The binder covers a patch of a bacterial cupin where an exposed strand, with acidic loops at either end, lies beside a short helical stretch. Aromatic and aliphatic side chains from the strand and helix form a hydrophobic surface with a polar, charged rim.

Target sequence: MNNETIIKDPSSSDTGWEFLDGSTRSAVNLRTSFVGIGTYRPGWRWSEHVGKQTGKPSENHIGYILSGSFIVKSANGEESVVGPSEAFELAPGHDAWVNGDQPCVALDFGCNEKHEL

The binder is an antibody Fv, and its starting sequence is: VH: QVQLVQSGAEVKKPGASVKVSCKASGYTFTESFSHWVRQAPGQGLEWMGYINLYVDSTKYAQNFQDRVTMTRDTSISTAYMELSRLRSDDTAVYYCARLLAGSDTQVLAYWGQGTTVTVSS VL: DIVMSQSPSSLSASVGDRVTITCKSSQSVYNNFRGVNFLAWYQQKPGKSPKLLIYWASNRESGVPDRFSGSGSGTDFTLTISSLQPEDFATYYCQQSQLRYTFGQGTKLEIK

Backbone model:
């Protein structure tokens, strides 16, 4: 049983991608989970900037908004706004995009690669 | 069909700079990243960096960080890579490469023909 | 940087053989946001530019013969040529794009 404390800074990592629109996300892996942080520009949309390129639907997603807001759309079409200091959990098949004309800064979390457990 | 045509071979002395061009045709120039990869004689592929052609941002490999500059001129659909303070071990073929169309997932589907840069005293 | 190690460095094989090339990364190249492994395979013939064969570990690029296949996940990846053809004589590179971009050192495949 590994009980070593793991401390990493997701914002200092060079693991981030730059999306074509200039939005960014970087992440770190902890023991069982990852922590990502993204700065998403107005116009950023999951289905456009991720899903279209992978050809795969979104998976379950847990996050927390630091600033700005997202509009999230469930697989059944229901839309919600998630704003600062709000946590969210999105079911598979969701879409999400930046609400309004301000950047959205958000954390996201999940289990490390399930097929590697 | 995306075509990437690079500038011709260069012979340089140590300490000089070289600027290689990569002209794109066939797709919208700014809807991709332009990557640069070099290959020394008899050696493998070495990634140098990219420029995001849409927002004009760059990311460089650590060992080139202080010597490489990547730019673009959207009016002529051309990306550039400039390597300064050349050494003899910078002798290589330099390739430009672009992502699979409409993708920022970093898969290098389109490659230029390569530009041979020789650095000799 | 993520170090990519290919094995073997070179091999010789006959037309019709099944060939396997492996690639191991120093850390996972699985991307949790995109749900794919950021691992690609390239073929390079002497004097030519590299050619993309496989992306996201197992997706074959358009126009690539189906004798080429990729598999693996996380840190361990394999390129397989199911029935070697004379035109498959080349050097093969794996490449990760999860953390910056690094290539393996290459595997030179020679046809007996």
């Amino acid at each position: 049983m590994n009980n070593e404390t793991i401390i990493k800074d997701p914002s200092s990592s060079d693991t981030g991608w730059e999306f074509l629109d200039g939005s960014t996300r970087s992440a770190v892996n902890l023991r069982t989970s990852f922590v990502g942080i993204g700065t998403y520009r107005p116009g950023w949309r999951w289905s456009e900037h991720v899903g279209k390129q992978t050809g795969k639907p979104s998976e379950n997603h847990i996050g927390y908004i630091l600033s700005g807001s997202f509009i999230v759309k469930s697989a059944n079409g229901e839309e919600s706004v998630v704003g600062p200091s709000e946590a969210f959990e999105l079911a598979p098949g969701h879409d999400a995009w930046v609400n309004g004309d301000q950047p959205c800064v958000a954390l996201d979390f999940g289990c490390n690669e399930k097929h590697e457990l | 069909q995306v075509q990437l045509v690079q500038s011709g071979a260069e012979v340089k002395k140590p300490g000089a700079s070289v600027k290689v061009s990569c002209k794109a045709s066939g797709y919208t120039f700014t809807e991709s990243f332009s990557h640069w990869v070099r290959q020394a004689p008899g050696q493998g592929l070495e990634w140098m960096g990219y420029i995001n052609l849409y927002v004009d941002s760059t990311k460089y490999a650590q060992n080139f960080q202080d010597r490489v500059t990547m730019t673009r001129d959207t009016s002529i659909s051309t990306a550039y890579m400039e390597l300064s303070r050349l050494r003899s071990d910078d002798t290589a073929v330099y390739y430009c490469a672009r992502l699979l169309a409409g993708s920022d997932t970093q898969v290098l589907a389109y490659w230029g023909q390569g530009t041979t840069v020789t650095v000799s005293s | 940087d993520i170090v990519m190690s290919q094995s073997p460095s070179s091999l010789s094989a006959s037309v019709g053989d099944r060939v396997t090339i492996t690639c191991k990364s120093s850390q996972s190249v699985y991307n949790n946001f995109r749900g794919v492994n950021f691992l690609a395979w390239y073929q390079q013939k002497p004097g030519k530019s590299p050619k993309l064969l496989i992306y996201w570990a197992s997706n074959r690029e358009s126009g690539v013969p189906d004798r080429f296949s990729g598999s693996g996940s996380g840190t361990d990846f394999t390129l397989t040529i199911s029935s070697l053809q004379p035109e498959d004589f080349a050097t093969y590179y794996c490449q990760q794009s999860q953390l910056r971009y690094t290539f393996g050192q290459g595997t030179k495949l020679e046809i007996k």

Every structure and binding outcome here comes from a computational prediction, and none is measured. Binder residues carry H: for the heavy chain or L: for the light chain, while residues without a prefix belong to the target. Numbering is sequential along each chain and follows no antibody scheme.

In the starting design, H:Y50, H:N52 and H:S57 of CDR-H2 hydrogen bond to E18. CDR-L1 lies over the hydrophobic surface, and CDR-H3 reaches Q53 on the helix. Each mutant is made from and compared with the incumbent, the best design so far.

The first mutation is H:Y54P in CDR-H2, where the tyrosine rests against L20 and D21. Predicted affinity is about the same, so the starting design remains the incumbent. Proline keeps the contact with L20 and gives up D21, which suggests that the ring's reach toward the aspartate adds little.

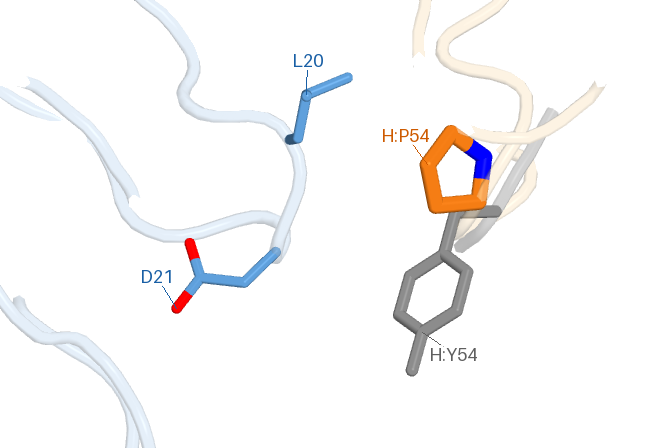
H:Y54P beside L20 and D21, with the old side chain in gray, the new one in orange and target residues in blue. The close-ups each come from a single predicted structure, whose polar contacts are dashed; some don't hold up in repeat predictions, and the text doesn't count them.

H:D104Y replaces a CDR-H3 aspartate that lies against Q53 and hydrogen bonds to it through the binder's backbone. The mutant comes out level in the prediction and is not kept. Tyrosine makes the same contacts, plausibly because a backbone bond can survive a change of side chain.

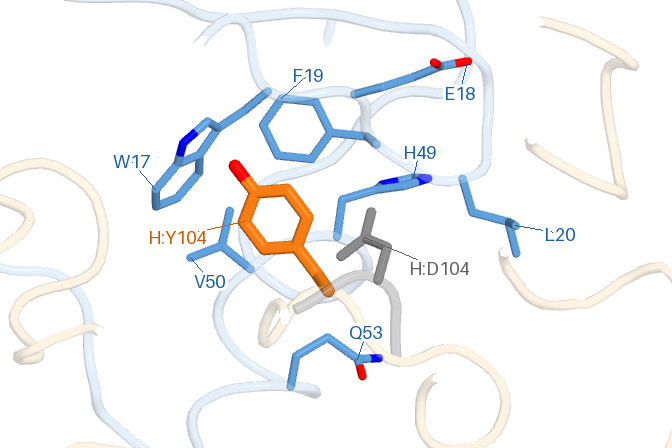
H:D104Y with the W17 to L20 segment, H49, V50 and Q53.

In CDR-L1, L:R34F changes an arginine that lies across W17, V50 and T54. Predicted affinity is higher, and this mutant becomes the incumbent. Phenylalanine retains those neighbors and adds F19. Elsewhere, H:F33 also reaches F19, and H:S103 gains a hydrogen bond to Q53. The likely reason for the gain is that a mostly nonpolar site suits a hydrophobic side chain better than a charged one, which must shed water to sit there.

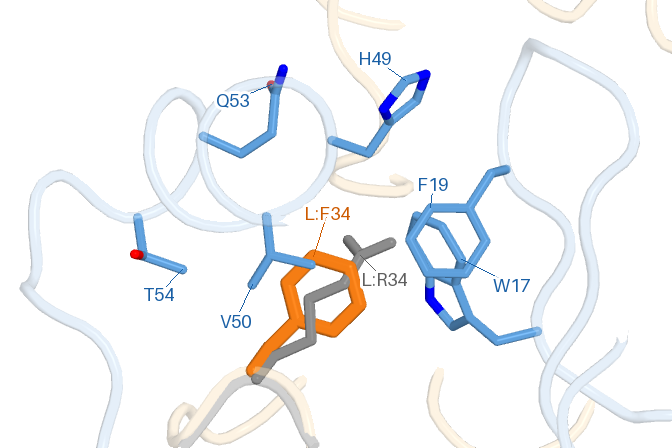
L:R34F among W17, F19, H49, V50, Q53 and T54.

L:R100P substitutes proline for a CDR-L3 arginine that forms a salt bridge with D14. The prediction shows no real change, and the incumbent stands. Proline only grazes D14, while H:K59 loses its hydrogen bond to the G16 backbone and L:L99 loses contact with T15. These interactions at the rim appear to count for little.

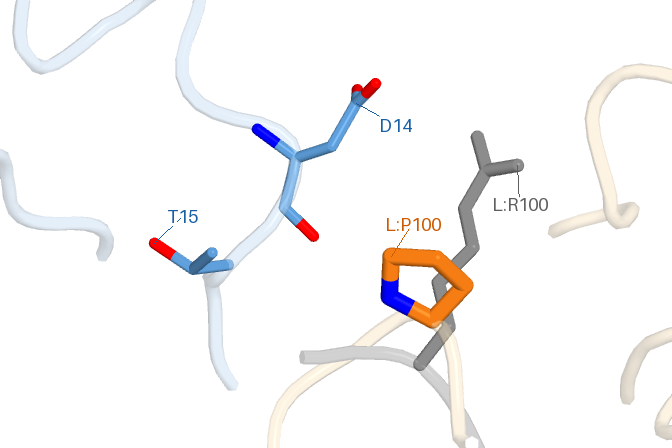
L:R100P next to D14 and T15.

L:R100A trims the same partner of D14 down to a methyl group. Again predicted affinity holds steady, and the arginine stays. Alanine has no lasting contact with the target, although L:L99 now touches D14. The salt bridge may be worth little because water competes well for charges on an exposed loop.

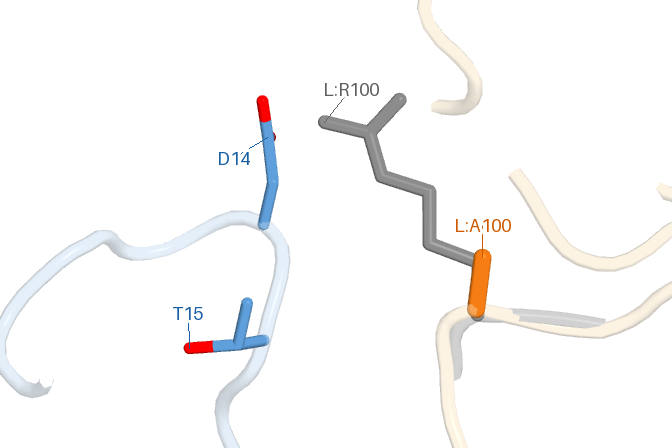
L:R100A with the loop residues D14 and T15.

H:S103G removes the CDR-H3 serine side chain at a position that hydrogen bonds to Q53. This mutant comes out neither ahead nor behind in the prediction and is set aside. Glycine makes only marginal contact with Q53, so that bond seems dispensable and is unlikely to explain the gain from L:R34F.

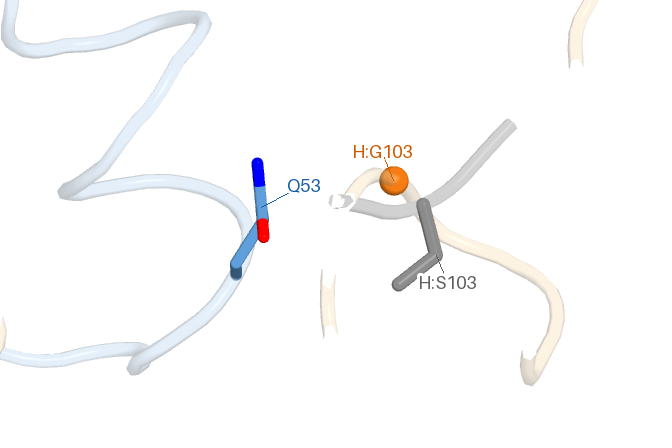
H:S103G beside Q53.

L:G35R adds a long side chain to CDR-L1 where glycine contributes a backbone hydrogen bond to K56. The mutant comes out ahead in the prediction, and the incumbent now carries both L:R34F and L:G35R. Arginine preserves the backbone bond, lies along E59 and forms a salt bridge with it. Further off, L:F33 gains contact with H61, H:K59 loses its bond to G16, and L:D1 makes a backbone hydrogen bond to D14 that also brings their negative charges close. The benefit probably comes from placing a long, positive side chain against an acidic residue that glycine cannot reach.

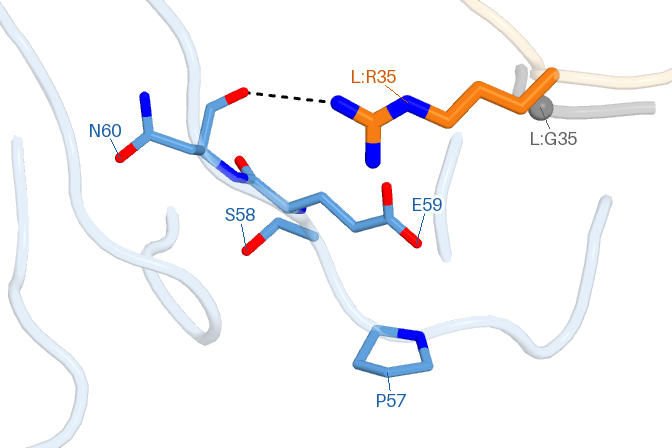
L:G35R alongside P57, S58, E59 and N60.

H:T105E puts glutamate in place of a CDR-H3 threonine that just brushes Q53. Predicted affinity is essentially unchanged, and the mutation is not carried forward. Glutamate is equally detached from Q53, and H:D104 loses a hydrogen bond that it makes to the L20 backbone in the incumbent. Neither side chain seems to engage the target enough to matter.

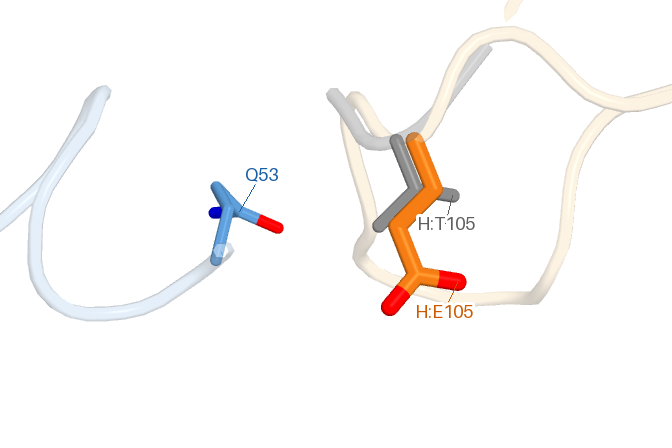
H:T105E near Q53.

In CDR-L2, L:W56L shrinks a tryptophan that leans on T54. The result is a tie in the prediction, which leaves the incumbent in place. Leucine scarcely reaches Q53 or T54, but L:V36 picks up T54 and K56, and H:K59 regains its bond to G16. H:Y50 no longer packs against E18, and L:D1 leaves D14. The gains may offset the losses, or the large ring may simply contribute little.

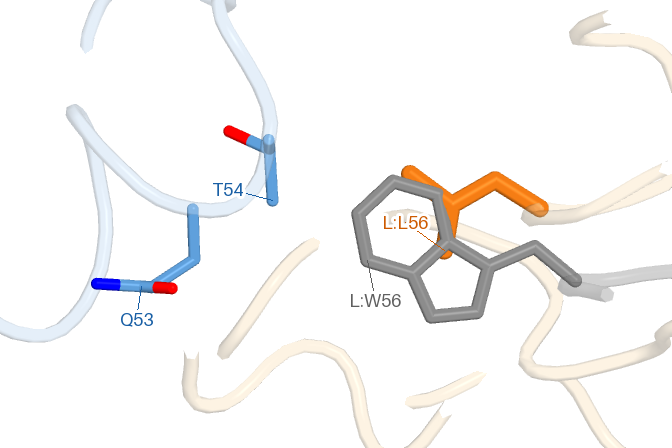
L:W56L with the helix residues Q53 and T54.

L:L99R alters a CDR-L3 leucine that touches D14 and G16 and shares a main-chain hydrogen bond with G16. Predicted affinity stays about where it was, and leucine is retained. Arginine contacts only D14 and forms no salt bridge with it. H:K59 gains bonds to the backbone of S13 and G16, while H:S103 releases Q53 and L:D1 releases D14. A complementary charge near this loop apparently reshuffles contacts without a net benefit.

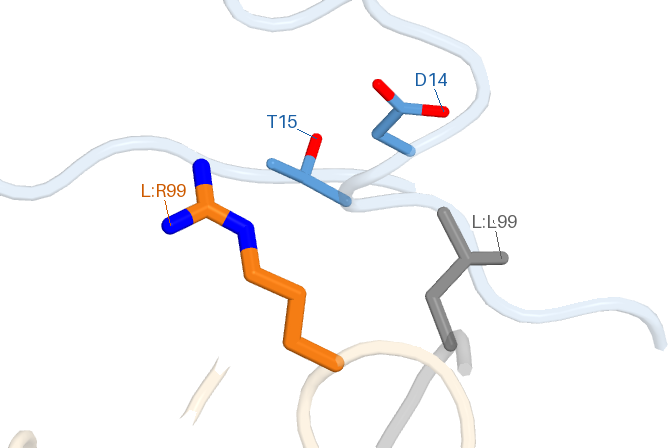
L:L99R near D14 and T15, with the old binder laid onto the new pose.

L:R100G takes away the entire side chain of the arginine paired with D14. The mutant comes out even in the prediction and is not adopted. Glycine holds no stable contact, L:D1 parts from D14, and L:Q98 parts from T15. Together with proline and alanine, this points to a position that tolerates both loss of charge and very different backbone flexibility.

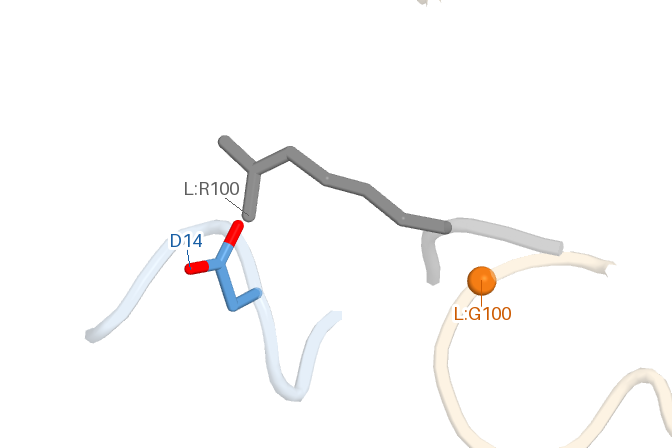
L:R100G beside D14.

L:F34L exchanges the phenylalanine that now sits among W17, F19, V50, Q53 and T54 for an aliphatic residue. There is little difference in predicted affinity, so the incumbent keeps phenylalanine. Leucine touches W17, T54 and K56, and L:W56 also reaches K56. H:V55 loses G22, and H:D104 loses its hydrogen bonds to L20 and Q53. Since leucine does about as well, the advantage over arginine probably lies in hydrophobic character more than in the ring or its contact with F19.

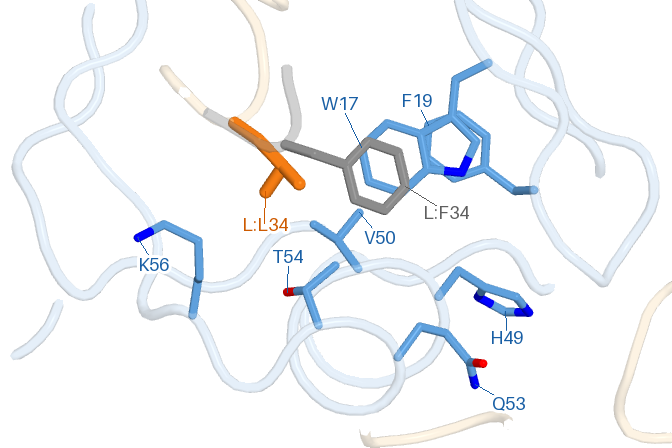
L:F34L among W17, F19, V50, Q53, T54 and K56.

H:D104Y is tried again on the current incumbent, where the aspartate touches F19 and Q53, bonds to the L20 backbone and bonds through its own backbone to Q53. Predicted affinity is once more similar, and aspartate stays. Tyrosine lies against L20 and Q53 and keeps the bond to Q53 but not the one to L20. H:F33 loses F19 and H:V55 loses G22. The new packing may roughly balance what is lost.

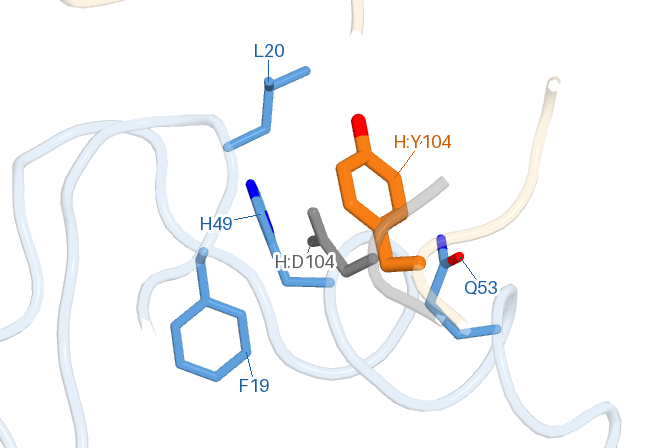
H:D104Y with F19, L20, H49 and Q53.

L:R35K swaps one basic residue for another where arginine pairs with E59 and makes a backbone bond to K56. The two come out level in the prediction, and arginine is kept. Lysine still lies against E59, but the salt bridge and backbone bond are absent, and L:L99 loses D14. A long, positive side chain beside E59 thus seems sufficient even without a close ion pair.

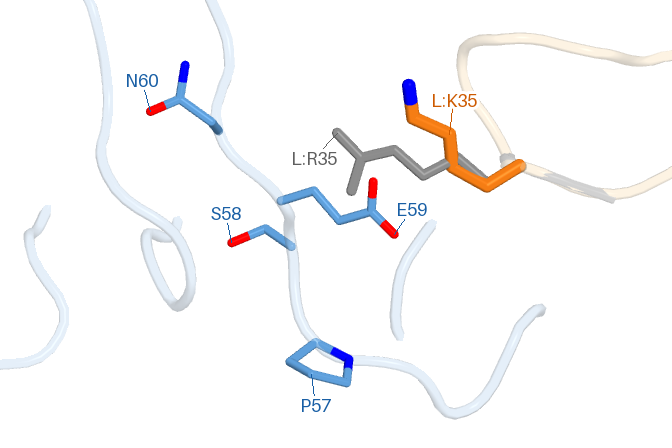
L:R35K alongside the P57 to N60 loop.

L:F38Y adds a hydroxyl to a CDR-L1 phenylalanine that touches W17 in the starting design but has no consistent target contact in the incumbent. Predicted affinity is lower, and the mutation is dropped. Tyrosine does meet W17, yet H:Y50 stops packing against E18, H:D104 loses its bond to L20, and L:D1 loses its bond to D14. Accommodating the hydroxyl may shift the binder, but similar losses are tolerated in other mutants, so the contacts do not fully explain the result.

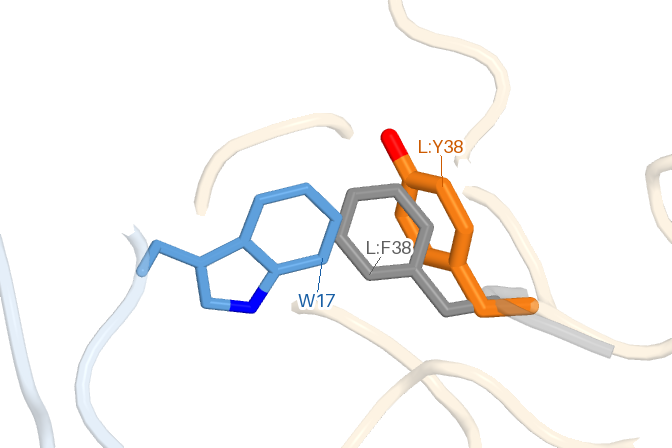
L:F38Y next to W17.

The best design overall carries L:R34F and L:G35R. It comes out far ahead of the starting design in the prediction, and its interface is modelled with confidence.

Final sequence: VH: QVQLVQSGAEVKKPGASVKVSCKASGYTFTESFSHWVRQAPGQGLEWMGYINLYVDSTKYAQNFQDRVTMTRDTSISTAYMELSRLRSDDTAVYYCARLLAGSDTQVLAYWGQGTTVTVSS VL: DIVMSQSPSSLSASVGDRVTITCKSSQSVYNNFFRVNFLAWYQQKPGKSPKLLIYWASNRESGVPDRFSGSGSGTDFTLTISSLQPEDFATYYCQQSQLRYTFGQGTKLEIK

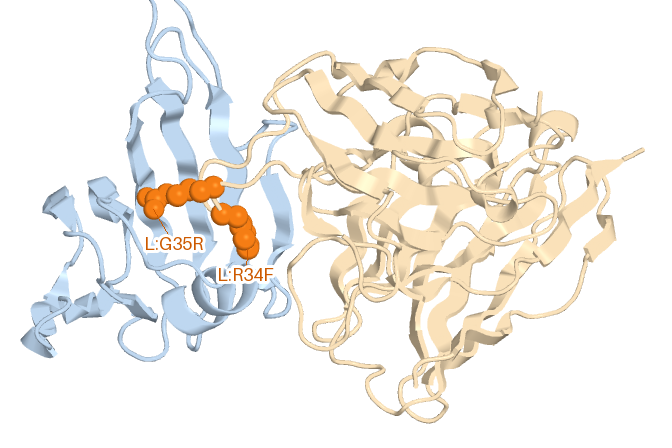
The whole final complex, with the target in pale blue, the binder in pale orange and the side chains that differ from the start as orange spheres.

Against this target, the predictions favor a CDR-L1 that is hydrophobic over the nonpolar surface and positive beside E59. L:34 does better with phenylalanine or leucine than with arginine near W17, F19, V50 and T54, while L:35 does better with arginine or lysine than with glycine. The modelled interface also rests on the aromatic L:F33, set among W17, F19, R25, Y40, W44, V50 and H61, on H:F33 over E18 to L20, and on the polar H:Y50, H:N52 and H:S57 around E18. These positions are never mutated, so their importance is inferred from contacts alone.

The substitutions tried at H:54, H:103 to H:105, L:56, L:99 and L:100 make little difference to predicted affinity, and that includes adding or removing positive charge near D14. The choices the predictions disfavor are arginine at L:34, glycine at L:35 and tyrosine in place of phenylalanine at L:38.